# Designing a helical minibinder against TsaE

A proline, ringed and nonpolar, sits among acidic side chains on a short helix of TsaE, a tRNA threonylcarbamoyladenosine biosynthesis protein from Pseudomonadota. That helix, with nearby strands and loops, forms the site for a 69-residue minibinder. All structures here are computer models, and all outcomes are predictions drawn from them, not measurements.

Target sequence: MSQSTATRLTVSSPEAMRELGRQLGRVLLASDERAQCVALEGDLGAGKTTLVAGVLSAAGVEGPIRSPTYTLVEPYSVATHSIYHLDLYRLADPDELEPLGVRDLLVPGAILLIEWPSRAGTRLPPVDLRVEIAYLEPATAGREVSLSAGTPRGVDILAEMLR

Starting binder: SEAEAQLANARRMARPVYRSYLKFFFGDPDNAEAMAALDELLSRLDVEEILGVMRTLFGLRRLGARLRQ

Backbone model:
């Protein structure tokens, strides 16, 4: 018996975090029927952007990945998918989200990867999968990554990740 | 080809971003002439240039939201 909506993993290195990201990316890229939204929680330096780099690597995007802290949204065109990396750290007010048109990005084949999702308050679109990255003690021992589903698609993503 | 597919996808991605821009600044997300003008511009751009247009539109909308407050 597993928790059908949640699981926890220990991730011992940045490369393992990137590999977890590749695993997530392969699952997300296997579906283009509807938009998929992933929220990434964790303090500065926890590994959110490393995980995103893994997702993008699965999509064939190479090179250094930087979080779009100032521009808030970074788009990627990948075959039939549109991937948007959002970093809401500098979002001054949740009401700024509507002018960005985030909800208009939620088309079939869209994948949203949202860092600092709490800054959006109640304006955040429905989140399929929430990923929380916490430091272990000591932090050099790695991270604890908690995955939780918020929608039926999130449950499917989680199930595919665990196979 | 894969390059042609990626370019077509980038063009498709830019349209809703521009429509949201038209909605925010002009209240007119379905302006056919504006959308045709966008399609004409995009026909001359490669993938990275199209993504650059999208980044600019995101930035202008954020700046515009702050200025209108």
């Amino acid at each position: 018996m597993s928790q059908s909506t949640a699981t926890r993993l220990t991730v011992s290195s940045p490369e393992a975090m990137r590999e977890l990201g590749r695993q997530l990316g392969r699952v997300l890229l296997a579906s283009d029927e509807r938009a998929q939204c992933v929220a990434l929680e964790g303090d500065l330096g926890a590994g959110k952007t490393t995980l995103v780099a893994g997702v993008l690597s699965a999509a064939g995007v190479e090179g250094p990945i930087r979080s779009p802290t100032y521009t808030l949204v970074e788009p990627y065109s990948v075959a039939t998918h549109s991937i948007y990396h959002l970093d809401l750290y500098r979002l001054a007010d949740p009401d700024e989200l509507e002018p960005l048109g985030v909800r208009d990005l939620l088309v079939p084949g869209a994948i949203l990867l949202i860092e600092w999702p709490s800054r959006a308050g109640t304006r955040l679109p429905p989140v399929d999968l929430r990923v929380e990255i916490a430091y272990l003690e000591p932090a050099t021992a790695g991270r604890e990554v908690s995955l939780s589903a918020g929608t039926p698609r999130g449950v499917d993503i989680l199930a595919e990740m665990l196979r | 080809s894969e390059a042609e597919a990626q370019l077509a996808n980038a063009r498709r991605m830019a349209r809703p971003v521009y429509r949201s821009y038209l909605k925010f600044f002009f209240g007119d997300p379905d302006n056919a002439e504006a959308m045709a003008a966008l399609d004409e511009l995009l026909s001359r751009l490669d993938v990275e240039e199209i993504l650059g247009v999208m980044r600019t539109l995101f930035g202008l909308r954020r700046l515009g939201a702050r200025l209108r407050q």

Residues numbered 70 and above belong to the target; lower numbers belong to the binder unless stated. Helix 1 of the binder lies along S77 to Y84 and reaches the proline, P99. Helix 3 runs from P75 toward E96. Each trial modifies the best design so far.

## The strand around P75 and S77

Trial 1 combines V17A in helix 1 with R55E in helix 3. V17 grazes L105, while R55 rests on E74 and P75 and forms a salt bridge with E74. The modelled interface deteriorates sharply, leaving no reliable pose. Placing a carboxylate beside E74 probably turns attraction into repulsion, although V17A may contribute.

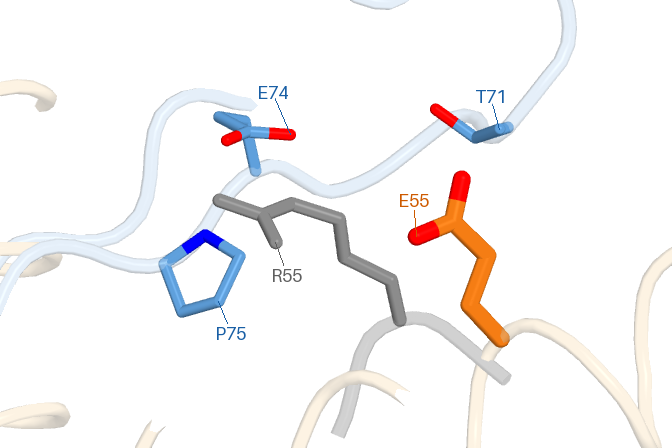
R55E overlaid on the earlier pose near T71, E74 and P75, with the old side chain gray, the new one orange and target residues blue. In every panel, a dashed line is a polar contact in that particular model; only those that persist from model to model count as bonds in the text.

Trial 2 makes A10H and L51Q. The backbone of A10 hydrogen-bonds to S77, and L51 lies against P75. The variant is predicted to bind more weakly. H10 and Q51 reach the backbones of A79 and S77, respectively, but Q6 and N9 lose hydrogen bonds, suggesting that the new side chains disturb an existing network.

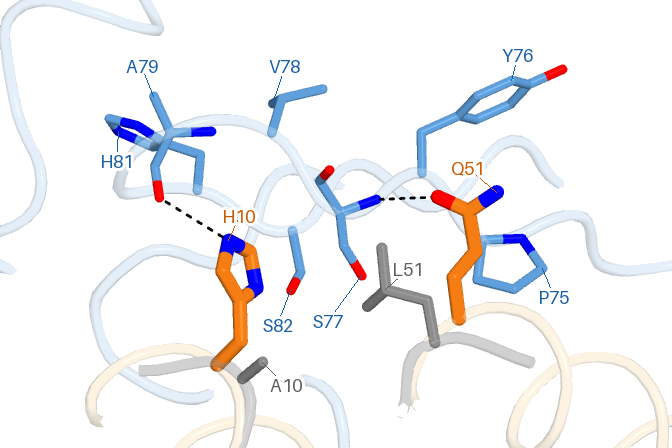
A10H and L51Q near P75, S77 and A79, with the old binder overlaid on the new pose.

In trial 3, Q6V replaces a hydrogen-bonding partner of S77, and F58E replaces a ring lying on V73. The pair is predicted to be strongly deleterious, and the binder's placement becomes uncertain. Valine has no polar side-chain group, and glutamate is an unlikely match for nonpolar V73.

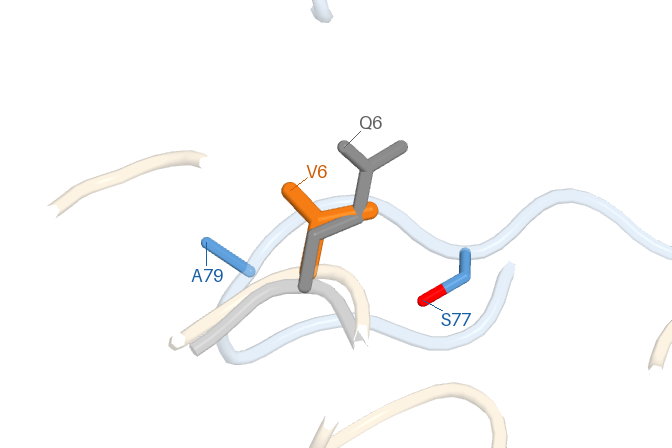
Q6V beside S77 and A79.

## The H81 edge and the P99 helix

Trial 4 introduces N9Q and R61K. N9 hydrogen-bonds to S77 and the backbones of A79 and H81; R61 lies across P99 and L100, bonding to their backbones. The modelled interface improves. Q9 concentrates on H81, and K61 keeps the packing and the L100 bond. Some hydrogen bonds disappear, so the contacts do not readily explain the gain. Both substitutions carry forward.

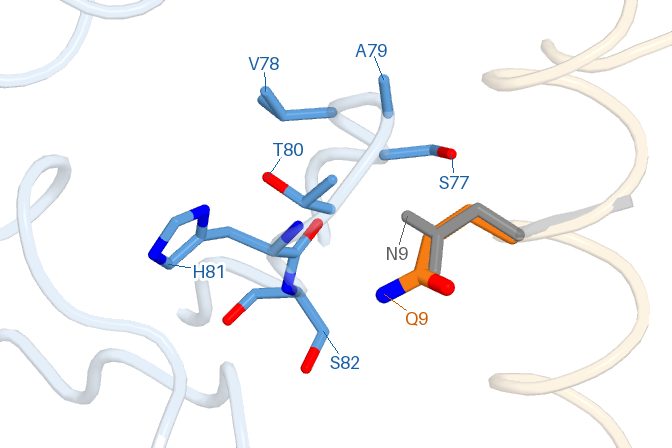
N9Q beside the target segment from S77 to S82.

Trial 5 tests K61Y and R62K. K61 bonds to L100, while R62 touches L72, bonds to the Y70 and R90 backbones and pairs with E96. Predicted binding is much weaker. Y61 retains only packing, K62 keeps Y70 and L72, and both positions 62 and 66 lose their E96 salt bridges. Weakened contact with this acidic residue is a plausible cause.

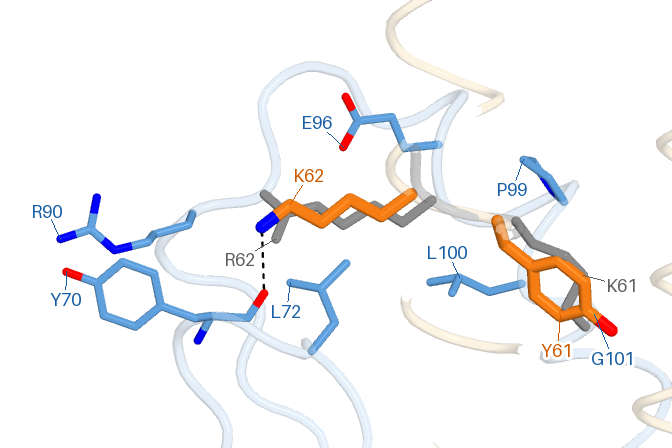
R62K and K61Y near L72, E96, P99 and L100.

Trial 6 alters helix 3 with L51V, F58K, K61L and R66K. The original residues contact, respectively, P75; V73 and L105; P99 and L100; and E96. The set is predicted to impair binding severely, and no dependable complex emerges. A charge at nonpolar position 58 is one suspect among several.

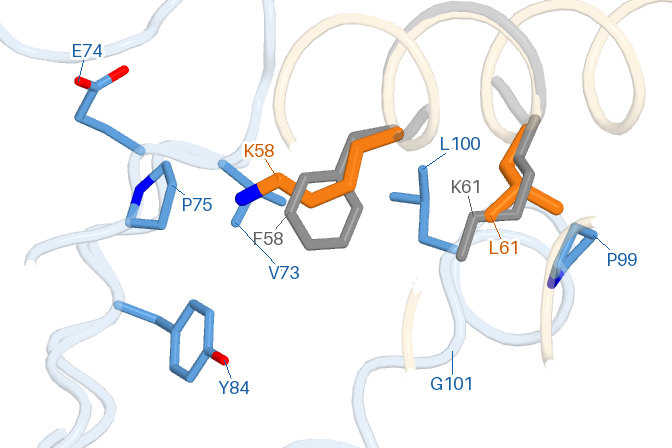
F58K and K61L overlaid on the earlier pose near V73, P75, P99 and L100.

Trial 7 pairs A10V, at the backbone contact with S77, with R66Y, at a salt bridge to E96. The modelled interface deteriorates. V10 touches S77, but Y66 finds no lasting partner and M13 leaves Y76. Lost charge pairing or crowding at position 10 could be responsible.

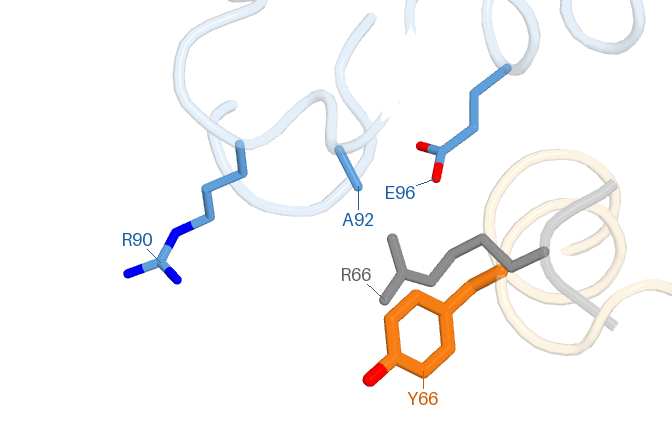
R66Y near R90, A92 and E96.

## Helix 1 and the E96 region

Trial 8 makes Q9V, V17Y, R62Y and Q69K. Q9 bonds to H81 and R62 to Y70, R90 and E96; V17 brushes L105, and Q69 brushes D93 and E96. The variant is predicted to bind far more weakly and has no well-defined pose. Disrupting polar contacts on both helices may be too costly.

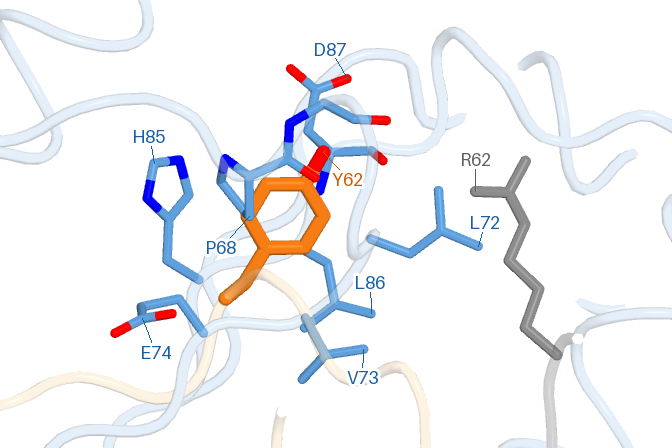
R62Y overlaid on the earlier pose, with target residues including L72, V73 and E74.

Trial 9 applies Q6R at a backbone contact with S77 and V17P at the light contact with L105. The predicted effect is strongly deleterious, with no trustworthy placement. Proline lacks the amide hydrogen needed within a helix and may distort helix 1, though its effect is not isolated.

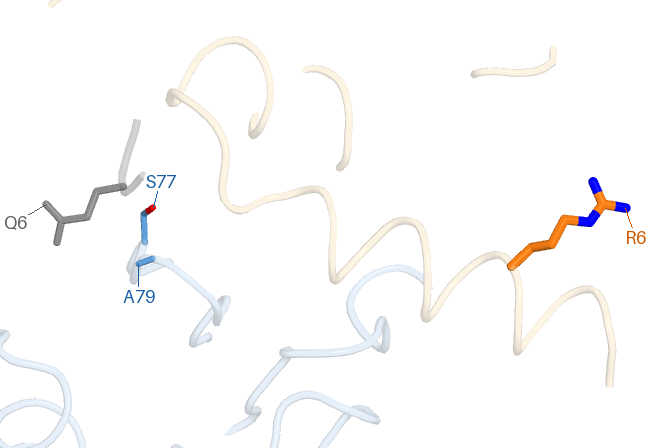
Q6R overlaid on the earlier pose beside S77 and A79.

Trial 10 combines Q6Y, M13V, F24I and R62Y. Q6 meets S77, M13 lies among Y76, S77, S82 and Y84, F24 covers P99, and R62 pairs with E96. The modelled interface deteriorates drastically and the pose is unresolved. Short, branched valine and isoleucine may fail to reach the surfaces their predecessors cover, but blame cannot be assigned.

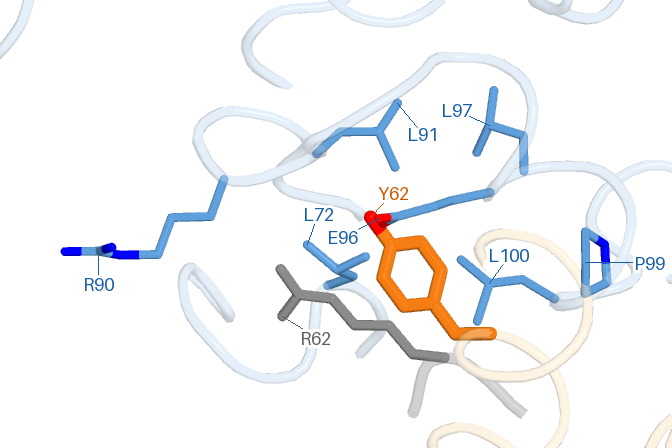
R62Y overlaid on the earlier pose near L72, R90 and E96.

Trial 11 revisits the Y84 and P99 contacts with M13R and F24Y. These are predicted to impair binding greatly. Y24 still covers P99, whereas R13 keeps S82 and reaches V107 but abandons Y76, S77 and Y84. The aromatic patch probably suits methionine better than a charged group.

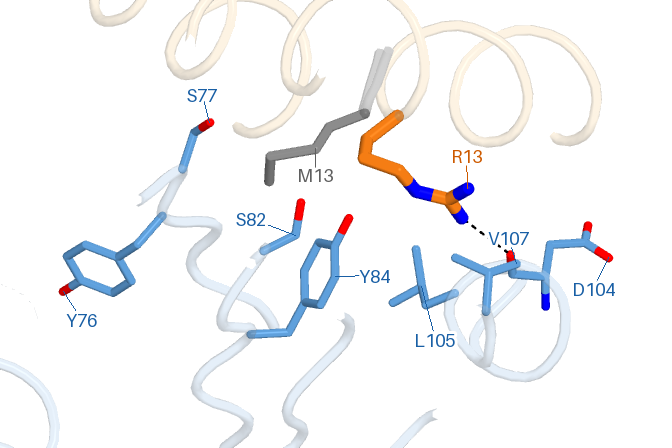
M13R among Y76, S82, Y84 and V107.

Trial 12 makes Q9N, N31D, F58R and K61I. Q9 contacts H81, loop residue N31 has no persistent partner, F58 covers V73 and L105, and K61 covers P99 and L100. Much weaker binding is predicted. The binder adopts a different pose: N9 bonds to S82, R58 pairs with E74, and I61 moves to Y70 and T71. Losing the nonpolar anchor at 58 may permit this shift.

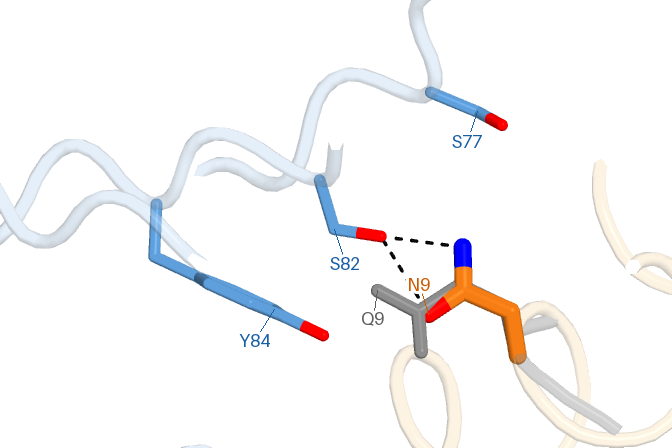
Q9N near S77, S82 and Y84, with the old binder overlaid on the new pose.

In trial 13, A10F changes the small residue beside S77, and R66S changes a salt-bridge partner of E96. The combination is predicted to be highly deleterious, with no convincing pose. As in trial 7, added bulk at 10 accompanies lost charge at 66, so either could matter.

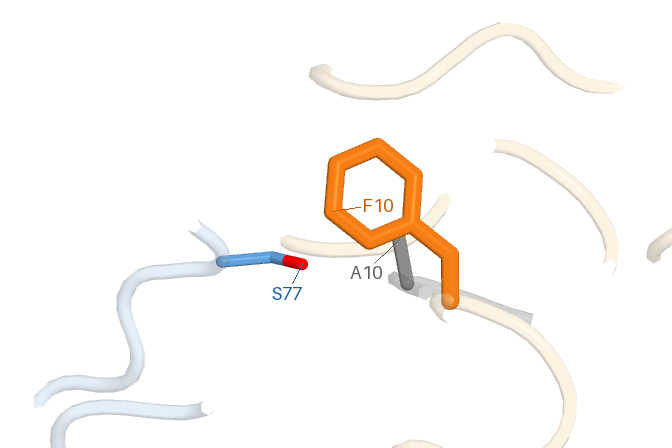
A10F beside S77.

Trial 14 brings together Q6L, R62D, R66I and Q69K. Q6 contacts S77, both arginines pair with E96, and Q69 lightly touches D93 and E96. The modelled interface deteriorates severely, and the binder cannot be placed reliably. Both salt-bridging groups are gone, and aspartate would probably repel E96.

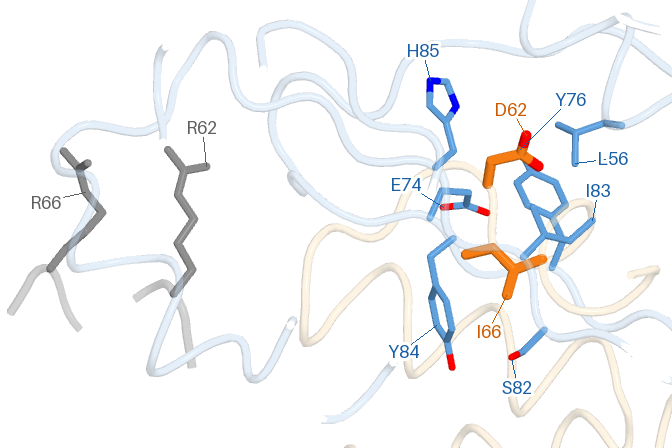
R62D and R66I overlaid on the earlier pose, with target residues including E74, Y76 and Y84.

## The surface from D93 to L100

Trial 15 introduces A5F, F24W, K61I and A65Y. A5 touches A79, and the other three touch P99, with K61 also bonding to L100. The variant is predicted to bind more tightly. F5 meets T80, W24 spans E98 and P99, and I61 retains P99 and L100. Y65 spreads over D93, D95, E96 and P99 and hydrogen-bonds to D93. Broader coverage plausibly explains the gain, though no substitution earns sole credit. All four carry forward.

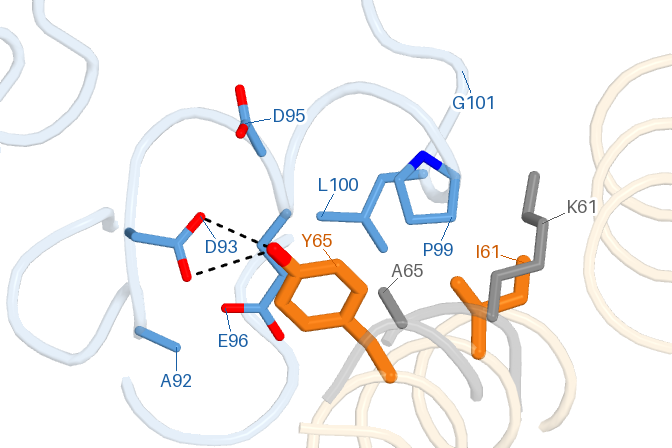
A65Y and K61I near D93, E96, P99 and L100.

Trial 16 makes W24F and R62H. W24 covers E98 and P99; R62 touches L72, bonds to the backbones of target T69, Y70 and R90, and pairs with E96. The pair is predicted to be beneficial. F24 keeps P99, H62 lies against L72 and hydrogen-bonds to E96, and K23 gains a salt bridge with E98. Unlike K62 earlier, histidine maintains contact with E96, perhaps making a salt bridge unnecessary. Both changes are retained.

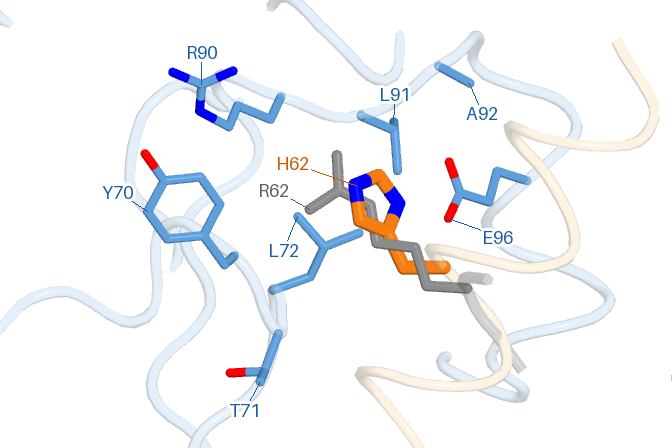
R62H among L72, R90 and E96.

## The A79 and T80 loop

Trial 17 tests Q9V and A10V. Q9 now bonds to S77 and the A79 and H81 backbones, while A10 only skims S77. The changes are predicted to impair binding markedly. The valines touch T80 and S77, but the side-chain bonds from position 9 vanish and Q6 loses A79. Nonpolar contact apparently cannot replace this network.

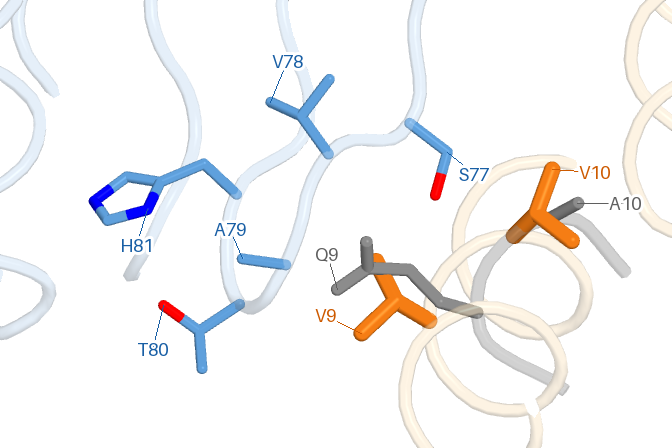
Q9V and A10V beside the segment from S77 to H81.

Trial 18 makes F5L and Q6T. F5 rests on T80, and Q6 bonds to S77 and the A79 backbone. The result is predicted to be neutral. L5 touches A79, T6 maintains bonds with S77 and A79, and Q9 shifts its bonding toward T80. Threonine's hydroxyl may preserve enough polar contact. The best design so far stands.

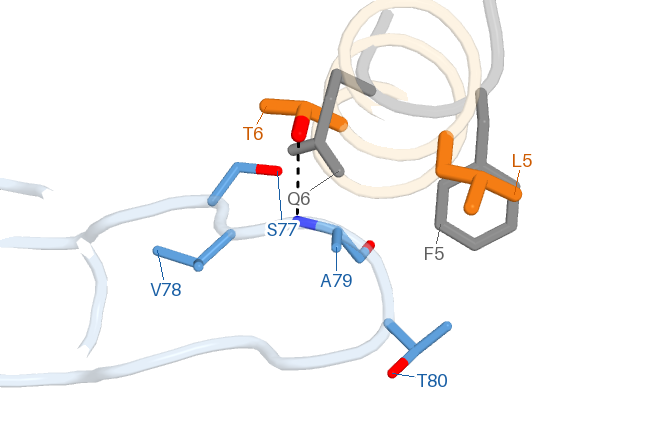
Q6T and F5L near S77, A79 and T80.

## What the site asks of a binder

The best design overall comes from trial 16. It carries A5F, N9Q, R61I, R62H and A65Y and is predicted to bind far more tightly than the start, with a confidently modelled interface.

Final binder: SEAEFQLAQARRMARPVYRSYLKFFFGDPDNAEAMAALDELLSRLDVEEILGVMRTLFGLIHLGYRLRQ

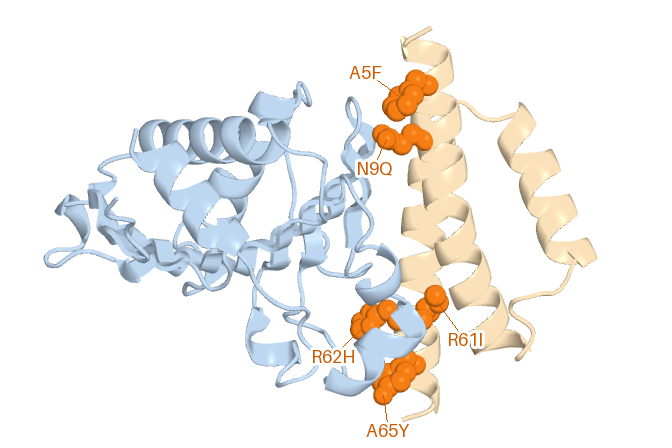
The final complex, with the target pale blue, the binder pale orange and side chains that differ from the start as orange spheres.

Because every trial combines substitutions, individual preferences remain inferences. On helix 1, the predictions favor glutamine or threonine at 6 and glutamine at 9 for hydrogen bonding around S77 to H81. They also favor small alanine at 10, methionine at 13 against Y84, and phenylalanine at 24 over P99.

On helix 3, they favor nonpolar L51 and M54 against P75, F58 against V73 and L105, and I61 against P99 and L100. The acidic residues suit charged or hydrogen-bonding partners: R55 for E74, H62 for E96 and Y65 for D93, with R66 nearby bonding to the R90 backbone.

The predictions argue against charge at 13 or 58, acidic residues at 55 or 62, bulk at 10, valine at 9, proline within helix 1, and replacing R66.